How can a protein grip a surface where greasy valine, leucine, proline and tryptophan side chains lie among positively charged arginines? It has to cover the nonpolar groups while leaving the charges with either water or polar partners. This is the problem that a site on egg-white cystatin poses for a nanobody. All structures and outcomes described here come from computation, not measurement.

Target sequence: ACGLPAPYLQKPNSTAPPGFPRVLDPHDPRVRTAARFGVYRYNNSSNDLFLFRESRITRALVQVVRGLKYMIHVEISRTVCDKRGHSNLDSCDFQKKKKLQQMLRCYFEVWTIPWLHQVHVPVSRC

Starting nanobody: QVQLVESGGGLAKPGGSLRLSCVATGTIGIILLMGWYRQAPGKDRELVAEILIDGSTYYADSVKGRFTISRDDAKNAVYLQMSDLKSEDTAVYYCNIALYDEDSPDYDPDHYWGQGTRVTVSS

Predicted structure:
């Protein structure tokens, strides 16, 4: 089924039930780490010739479930790295030529179970 | 079977400090979330602070910069360091935890509550 309403429409407040989603700073390293897993999921399923990489995280929430679920709004942009290459995304510059540039506004849900070293991306919408 | 024991409440003067502690005992396992809520007379229970298993923390706006939450997973304990106390901080403070249960529904973990510890801030 379709996922939850967009997280920016669910504003946590001090009277919400325990475990209600909480806002995270988009610059938090844990948010970027989670967003990267969404990017891997996108690249794995994409038919594009180039890899995409997170370019701007705009909003993030975290919720306690059976683990932690991050709900992330992020812009991802096409890089110069060929999808078929063995590239570290951190070293992939964004496309500079206008005709090759593309930015996508994505929403990822990234579910982590840290003590089992498991990460799932049940929702990926771009 | 899970029991939460809070301690550290009491009387403080404005500007003073208190440290609340909550220890979980019983069949605990992995604690996903530990937190503090409070309820003042005539008001709804409200979140004060919480700390998740990944270390992320959340504070009510009214306590940001004055309160610090921390957890000690070896002791199954959560602490609330309360500084620069104000009369509006007067309330019963409740400890709350959420436990991992591989058999629970993905989005509805069970929460456990302590019986509360009273904090009074007055001249």
């Amino acid at each position: 089924a379709c996922g939850l309403p967009a997280p920016y429409l669910q504003k946590p407040n001090s009277t919400a039930p325990p475990g209600f989603p909480r806002v995270l700073d988009p610059h938090d390293p844990r948010v970027r780490t989670a967003a990267r897993f969404g990017v891997y999921r996108y690249n794995n399923s994409s038919n594009d010739l180039f890899l995409f990489r997170e370019s701007r995280i705009t909003r993030a929430l975290v919720q306690v479930v059976r683990g932690l679920k991050y709900m992330i709004h992020v812009e991802i942009s096409r890089t110069v790295c060929d999808k078929r290459g063995h590239s570290n995304l951190d070293s992939c510059d964004f496309q500079k030529k206008k005709k090759l540039q593309q930015m996508l506004r994505c929403y990822f849900e990234v579910w982590t179970i840290p003590w089992l070293h498991q990460v799932h991306v049940p929702v990926s919408r771009c | 079977q899970v029991q939460l024991v809070e301690s550290g409440g009491g009387l403080a003067k404005p500007g003073g400090s208190l440290r609340l502690s909550c220890v979980a005992t019983g069949t605990i396992g992995i604690i996903l979330l530990m937190g503090w809520y409070r309820q003042a007379p005539g008001k709804d229970r409200e979140l004060v602070a919480e700390i998740l298993i990944d270390g992320s923390t959340y504070y009510a706006d009214s306590v940001k910069g004055r309160f610090t939450i921390s957890r000690d997973d070896a002791k199954n304990a959560v602490y609330l360091q309360m500084s620069d106390l104000k009369s509006e901080d007067t309330a019963v403070y409740y400890c709350n935890i959420a436990l991992y249960d591989e058999d629970s529904p993905d989005y509805d973990p069970d929460h456990y509550w302590g019986q509360g510890t009273r904090v009074t801030v007055s001249s």

Residues are numbered sequentially along each chain, without an antibody numbering scheme. In the starting model, the binder's Ile30, Leu32 and Leu33 in CDR1 and Leu52 and Ile53 in CDR2 cover a patch formed by the target's Val62, Val64, Leu68 and Trp115. Binder Glu50 forms a salt bridge with target Arg22, CDR3 lies along the target loop carrying Val65 and Arg66, and framework aromatics rest against target Pro18. Each step makes one edit to the parent, meaning the best design so far, and is judged against it.

Problem 1. What happens on changing the binder's Tyr107 to Leu, in CDR3?

Solution. The edit is predicted to be harmless, but it brings no gain and is not kept. Tyrosine only grazes target Val65, whereas leucine lies against target Arg66 and shares a backbone hydrogen bond with it. Binder Asp101 also gains a hydrogen bond to that arginine, but binder Asp106 loses both its hydrogen bond and its salt bridge. The loop seems to trade one hold for another.

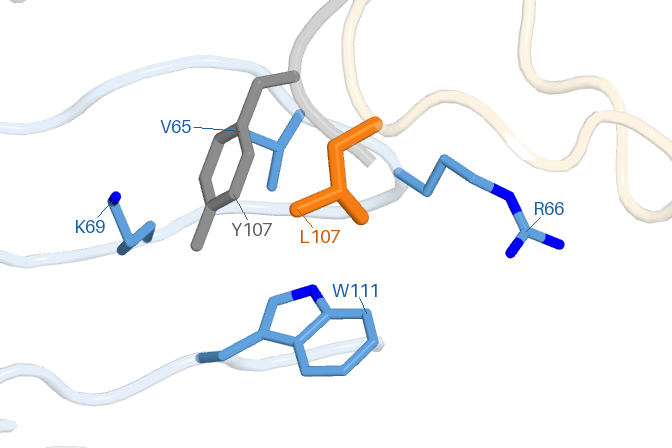
Tyr107 to Leu, with the old side chain in gray, the new one in orange, and target Val65, Arg66, Lys69 and Trp111 in blue. Dashes in these pictures mark polar contacts in a single prediction; a bond that most other predictions lack is treated as absent in the text.

Problem 2. Further along CDR3, how does His111 to Phe fare?

Solution. The predicted effect is neutral, and the parent stays. Both rings rest on target Pro18, and phenylalanine also reaches the neighboring Gly19, while contacts with target Ser14 and Leu24 lapse elsewhere. Either flat ring appears to serve as a partner for proline.

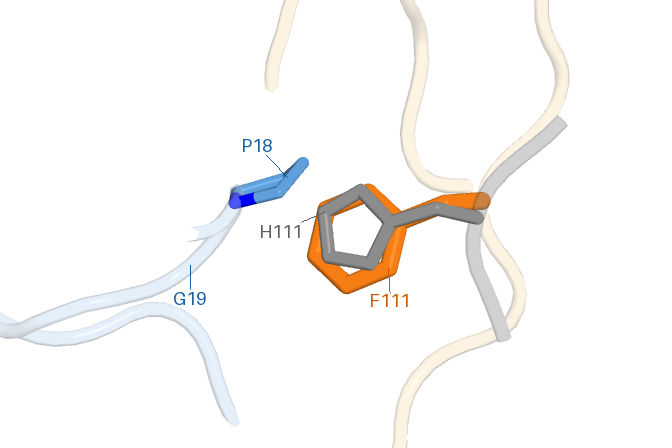
His111 to Phe, beside target Pro18 and Gly19.

Problem 3. In CDR2, what follows from changing Ile53 to Ser?

Solution. This is expected to reduce affinity greatly, so isoleucine stays. It lies against target Leu68 and Trp115, and with serine the complex can no longer be modelled reliably. A small hydroxyl side chain probably cannot cover these nonpolar residues, though there are no new contacts to confirm that reading.

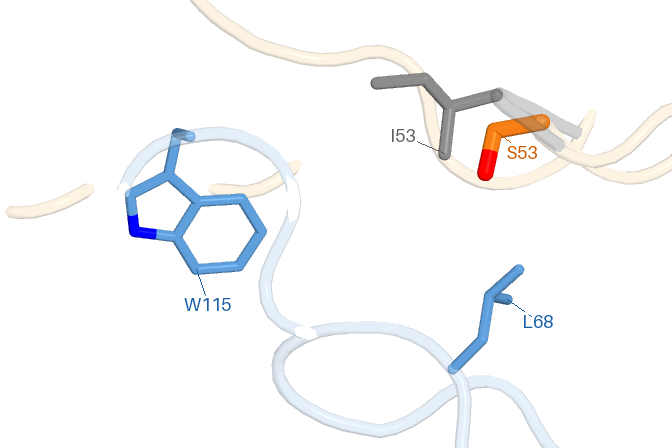
Ile53 to Ser, with target Leu68 and Trp115.

Problem 4. Asp106 to Asn removes a negative charge from CDR3. What is the result?

Solution. Predicted affinity hardly moves, and the edit is set aside. Aspartate makes a salt bridge and a backbone hydrogen bond with target Arg66, which asparagine merely brushes. That ion pair therefore looks dispensable, perhaps because water competes well for charges at a protein surface.

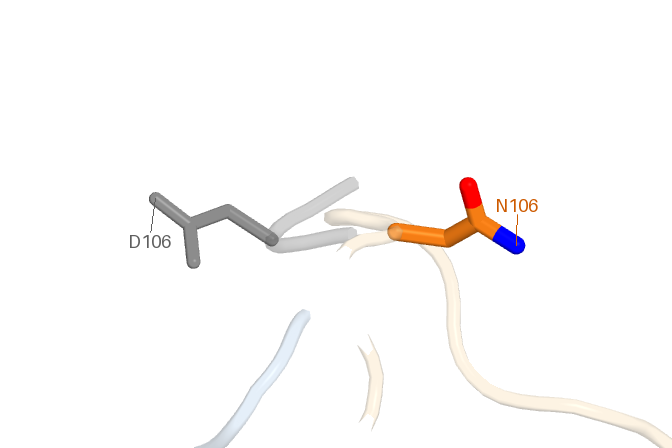
Asp106 to Asn, with the old binder superimposed on the new pose.

Problem 5. Tyr107 to Phe takes a hydroxyl off a CDR3 ring. How does the design respond?

Solution. The change is predicted to be harmless, without displacing the parent. Where tyrosine skims target Val65, phenylalanine settles against both Val65 and Lys69. The hydroxyl seems unnecessary in this parent, and the closer fit brings no evident benefit.

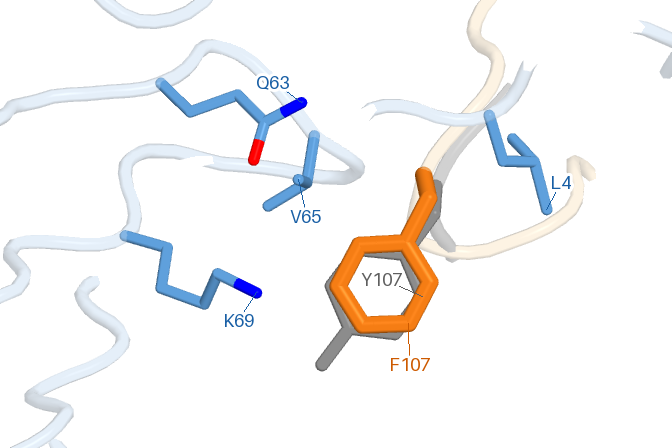
Tyr107 to Phe, among target Leu4, Gln63, Val65 and Lys69.

Problem 6. What does Ser56 to Tyr do in CDR2?

Solution. It is expected to leave affinity about the same and is not adopted. Serine scarcely reaches target Leu24 and Arg30, while tyrosine contacts both, along with Asp28. However, binder Asp54 stops resting against Arg30, and binder Tyr58 leaves target Leu24 and Val62. The ring may gain its contacts at its neighbors' expense.

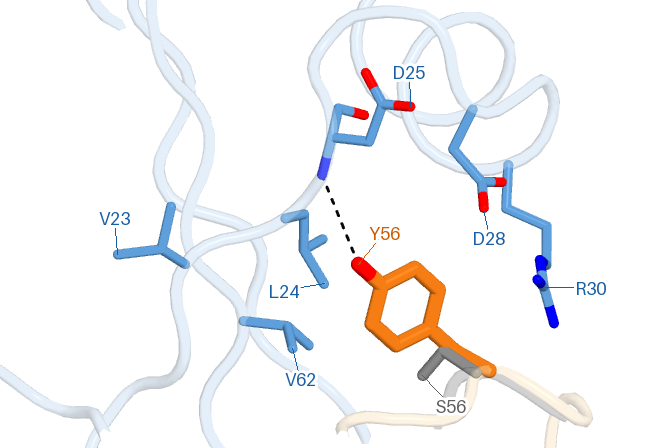
Ser56 to Tyr, near target Leu24, Asp28, Arg30 and Val62.

Problem 7. Asp101 to Glu lengthens an acidic side chain in CDR3. What is the effect?

Solution. The predicted effect is negligible, so the parent stands. Both residues make only glancing contact with target Arg66, and the extra reach finds no new partner.

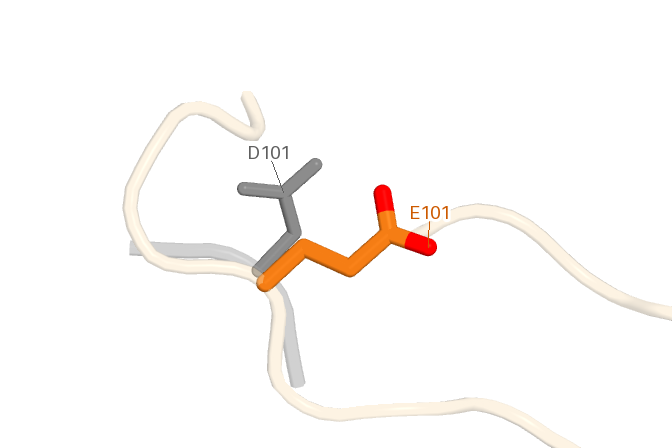
The binder's Asp101 to Glu edit in close-up.

Problem 8. In CDR1, how does Leu33 to Asn compare with the parent?

Solution. The edit is predicted to be harmful and is dropped. Asparagine still touches target Val64, as leucine does, but binder Tyr58 loses its contacts with target Arg22, Leu24 and Val62. A likely cost is that an amide sheds water to sit against a valine side chain that offers no hydrogen bond in return.

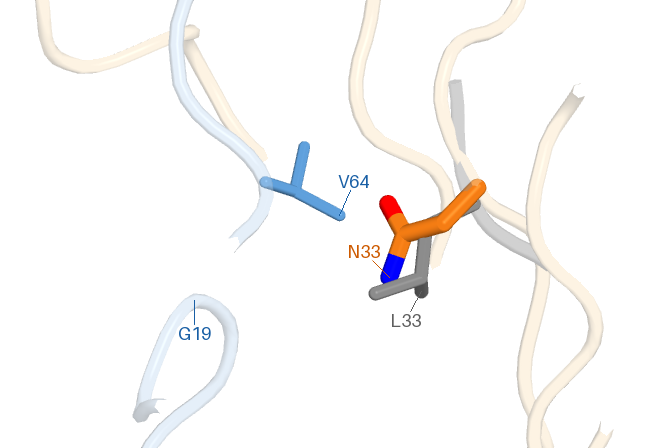
Leu33 to Asn, with target Gly19 and Val64.

Problem 9. Back in CDR2, what comes of Ser56 to Ala?

Solution. The predicted effect is positive, and Ala56 enters the parent. Serine lightly touches target Leu24 and Arg30, and alanine is just as marginal against Arg30 and Tyr70. Meanwhile, binder Leu52 and Tyr58 lose some nonpolar contacts. The contacts do not explain this improvement.

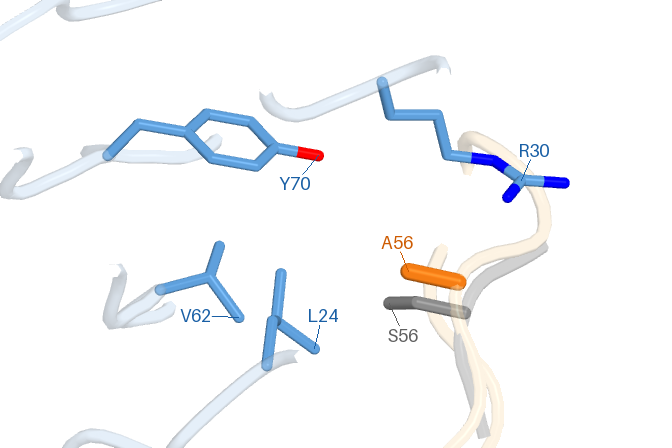
Ser56 to Ala, near target Leu24, Arg30, Val62 and Tyr70.

Problem 10. Asp108 to Tyr replaces a CDR3 acid with an aromatic ring. What happens?

Solution. This is expected to enhance affinity, and Tyr108 is carried forward with Ala56. Aspartate has no lasting contact with the target, but tyrosine lies against its Val65. Binder Tyr107 now rests on that valine too, binder Leu52 returns to target Val64, and binder Asp101 gains a backbone hydrogen bond to target Arg66. Covering the valine with rings plausibly buries nonpolar surface and steadies the loop.

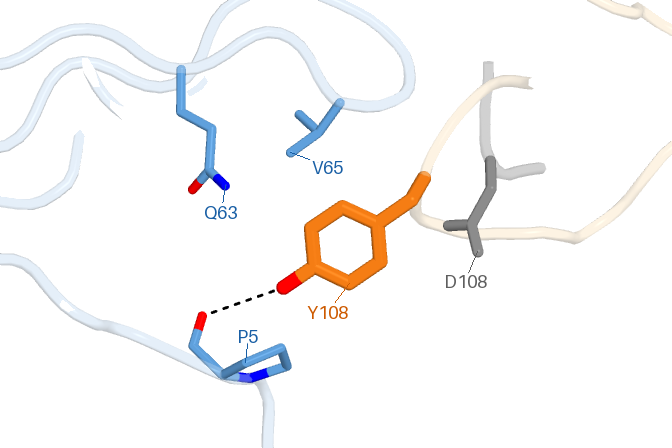
Asp108 to Tyr, beside target Pro5, Gln63 and Val65.

Problem 11. At the adjacent CDR3 position, what does Tyr107 to Asn do?

Solution. The predicted effect is strongly negative, and tyrosine is retained. In this parent it covers target Val65, hydrogen-bonds to Lys69 and pairs with the backbone of Arg66. Asparagine keeps only the backbone bond. Since leucine and phenylalanine are tolerated here, albeit in an earlier parent, the loss of nonpolar bulk is a likelier cause than the loss of the hydroxyl.

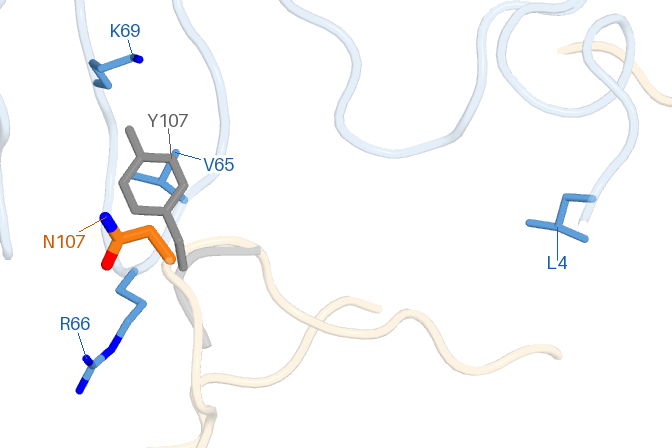
Tyr107 to Asn, with target Leu4, Val65, Arg66 and Lys69.

Problem 12. How does the design take Tyr100 to Ile, earlier in CDR3?

Solution. Little change in affinity is expected, and the parent is kept. Isoleucine gives up tyrosine's hydrogen bond to target Arg66 but still lies against Arg66 and Trp115. Among other shifts, binder Glu102 picks up a backbone hydrogen bond to the arginine, which may compensate.

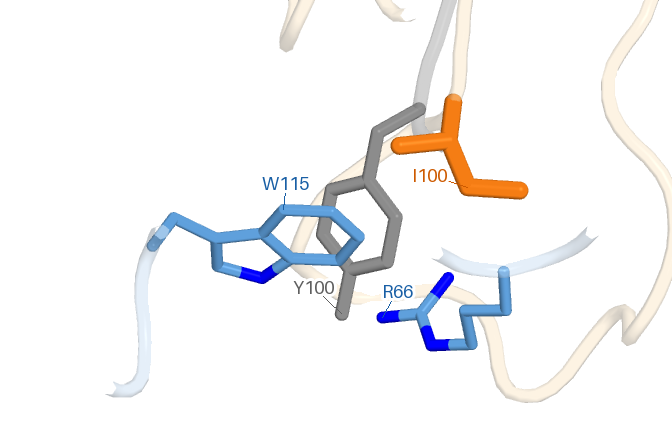
Tyr100 to Ile, beside target Arg66 and Trp115.

Problem 13. Asp101 to Trp puts a large ring system into CDR3. How does it fare?

Solution. It is predicted to be harmless but no better, so aspartate remains. The backbone hydrogen bond from this position to target Arg66 disappears, and tryptophan finds no stable partner. Binder Leu32 gains a contact with target Gly67 while several others lapse. With glutamate also tolerated, this side chain appears to matter little.

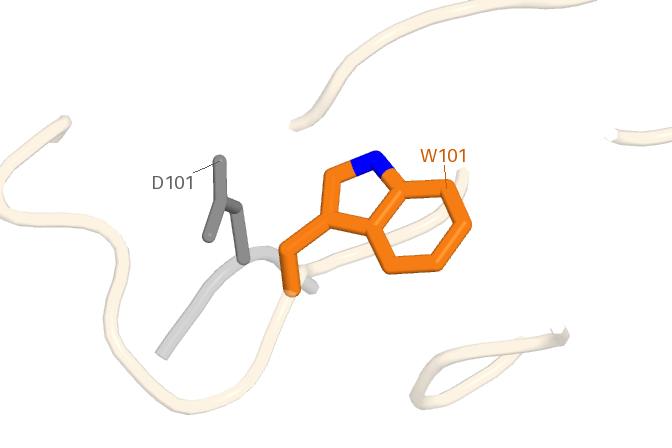
The binder's Asp101 to Trp edit in close-up.

Problem 14. What is the consequence of Pro109 to Ile in CDR3?

Solution. The prediction is essentially unchanged, as is the parent. Both residues sit against target Val64 and Val65, although binder Asp101 and Ser104 lose backbone hydrogen bonds to target Arg66. Nonpolar cover may count for more here than proline's rigidity.

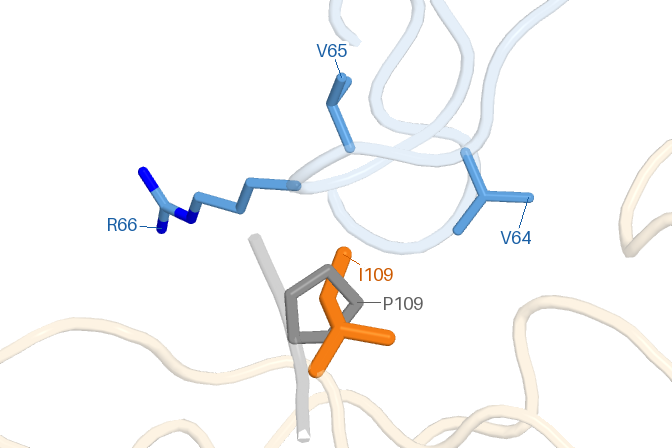
Pro109 to Ile, along target Val64, Val65 and Arg66.

Problem 15. What does Tyr100 to Leu bring to CDR3?

Solution. The predicted effect is neutral, and the edit is not carried forward. Leucine preserves the contacts with target Arg66 and Trp115 without tyrosine's hydrogen bond, while a backbone bond to Arg66 passes from binder Asp101 to Asp106. Taken with isoleucine, this suggests that a sizeable nonpolar side chain is enough.

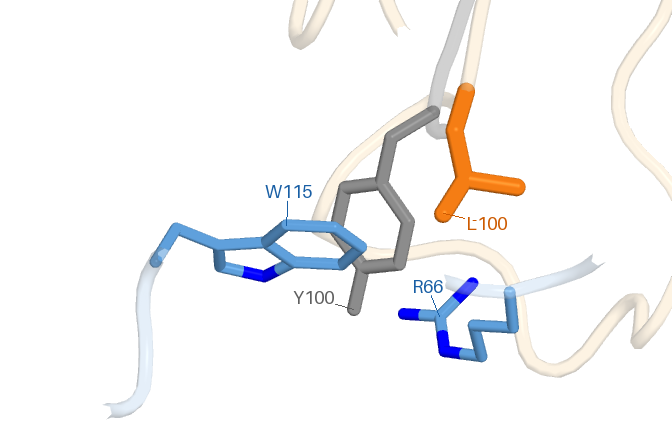
Tyr100 to Leu, beside target Arg66 and Trp115.

Problem 16. Tyr58 to Phe takes a hydroxyl off a CDR2 ring. What follows?

Solution. The edit is predicted to be helpful, and Phe58 joins Ala56 and Tyr108 in the parent. Tyrosine at this stage rests only on target Arg22, whereas phenylalanine also recovers the starting design's contacts with Leu24 and Val62. Binder Ala60 meets target Ser14 as well. Without a hydroxyl to keep hydrated, the ring may settle more easily against nonpolar side chains.

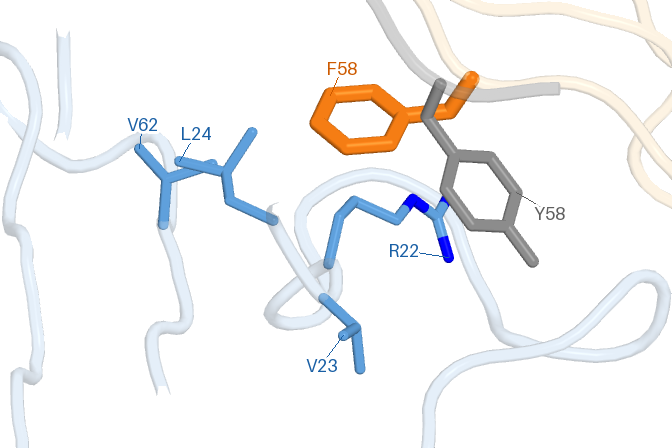
Tyr58 to Phe, among target Arg22, Val23, Leu24 and Val62.

Problem 17. In CDR3, how does Ser104 to Asn turn out?

Solution. Affinity is expected to stay about level, and serine is kept. Either residue makes a backbone hydrogen bond to target Arg66, an interaction that need not depend on the side chain. Binder Ala60 loses touch with target Ser14 at no apparent cost.

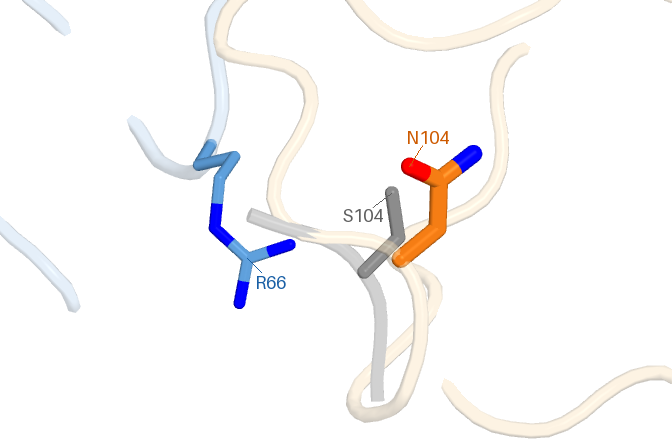
Ser104 to Asn, next to target Arg66.

The best design overall comes from step 16 and combines Ser56 to Ala, Tyr58 to Phe and Asp108 to Tyr. It is predicted to bind far better than the starting nanobody, and its interface is modelled with confidence.

Final sequence: QVQLVESGGGLAKPGGSLRLSCVATGTIGIILLMGWYRQAPGKDRELVAEILIDGATFYADSVKGRFTISRDDAKNAVYLQMSDLKSEDTAVYYCNIALYDEDSPDYYPDHYWGQGTRVTVSS

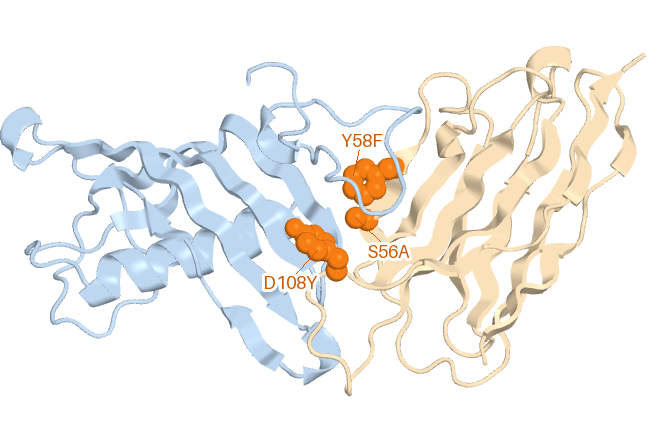
The whole final complex, with the target in pale blue, the binder in pale orange, and the side chains of binder Ala56, Phe58 and Tyr108 as orange spheres.

The predictions favor a binder that covers this target's nonpolar residues with nonpolar side chains. That means Ile53 against target Leu68 and Trp115, Leu33 against target Val64, and Phe58 against target Arg22, Leu24 and Val62. Target Val65 is best served by Tyr108 together with a bulky, largely nonpolar residue at binder position 107. Alanine is preferred at binder position 56, for unclear reasons, while positions 100, 109 and 111 accept the nonpolar replacements tried.

Polar contacts surround this core. Binder Glu50 and Asp54 form salt bridges with target Arg22 and Arg30, respectively, although no step tests them. Target Arg66 is held largely by backbone hydrogen bonds from CDR3, which can rearrange with little predicted cost. The edits to avoid are those that put small polar residues at binder positions 33, 53 or 107, and the predictions offer no reward for extra bulk at 56 or 101.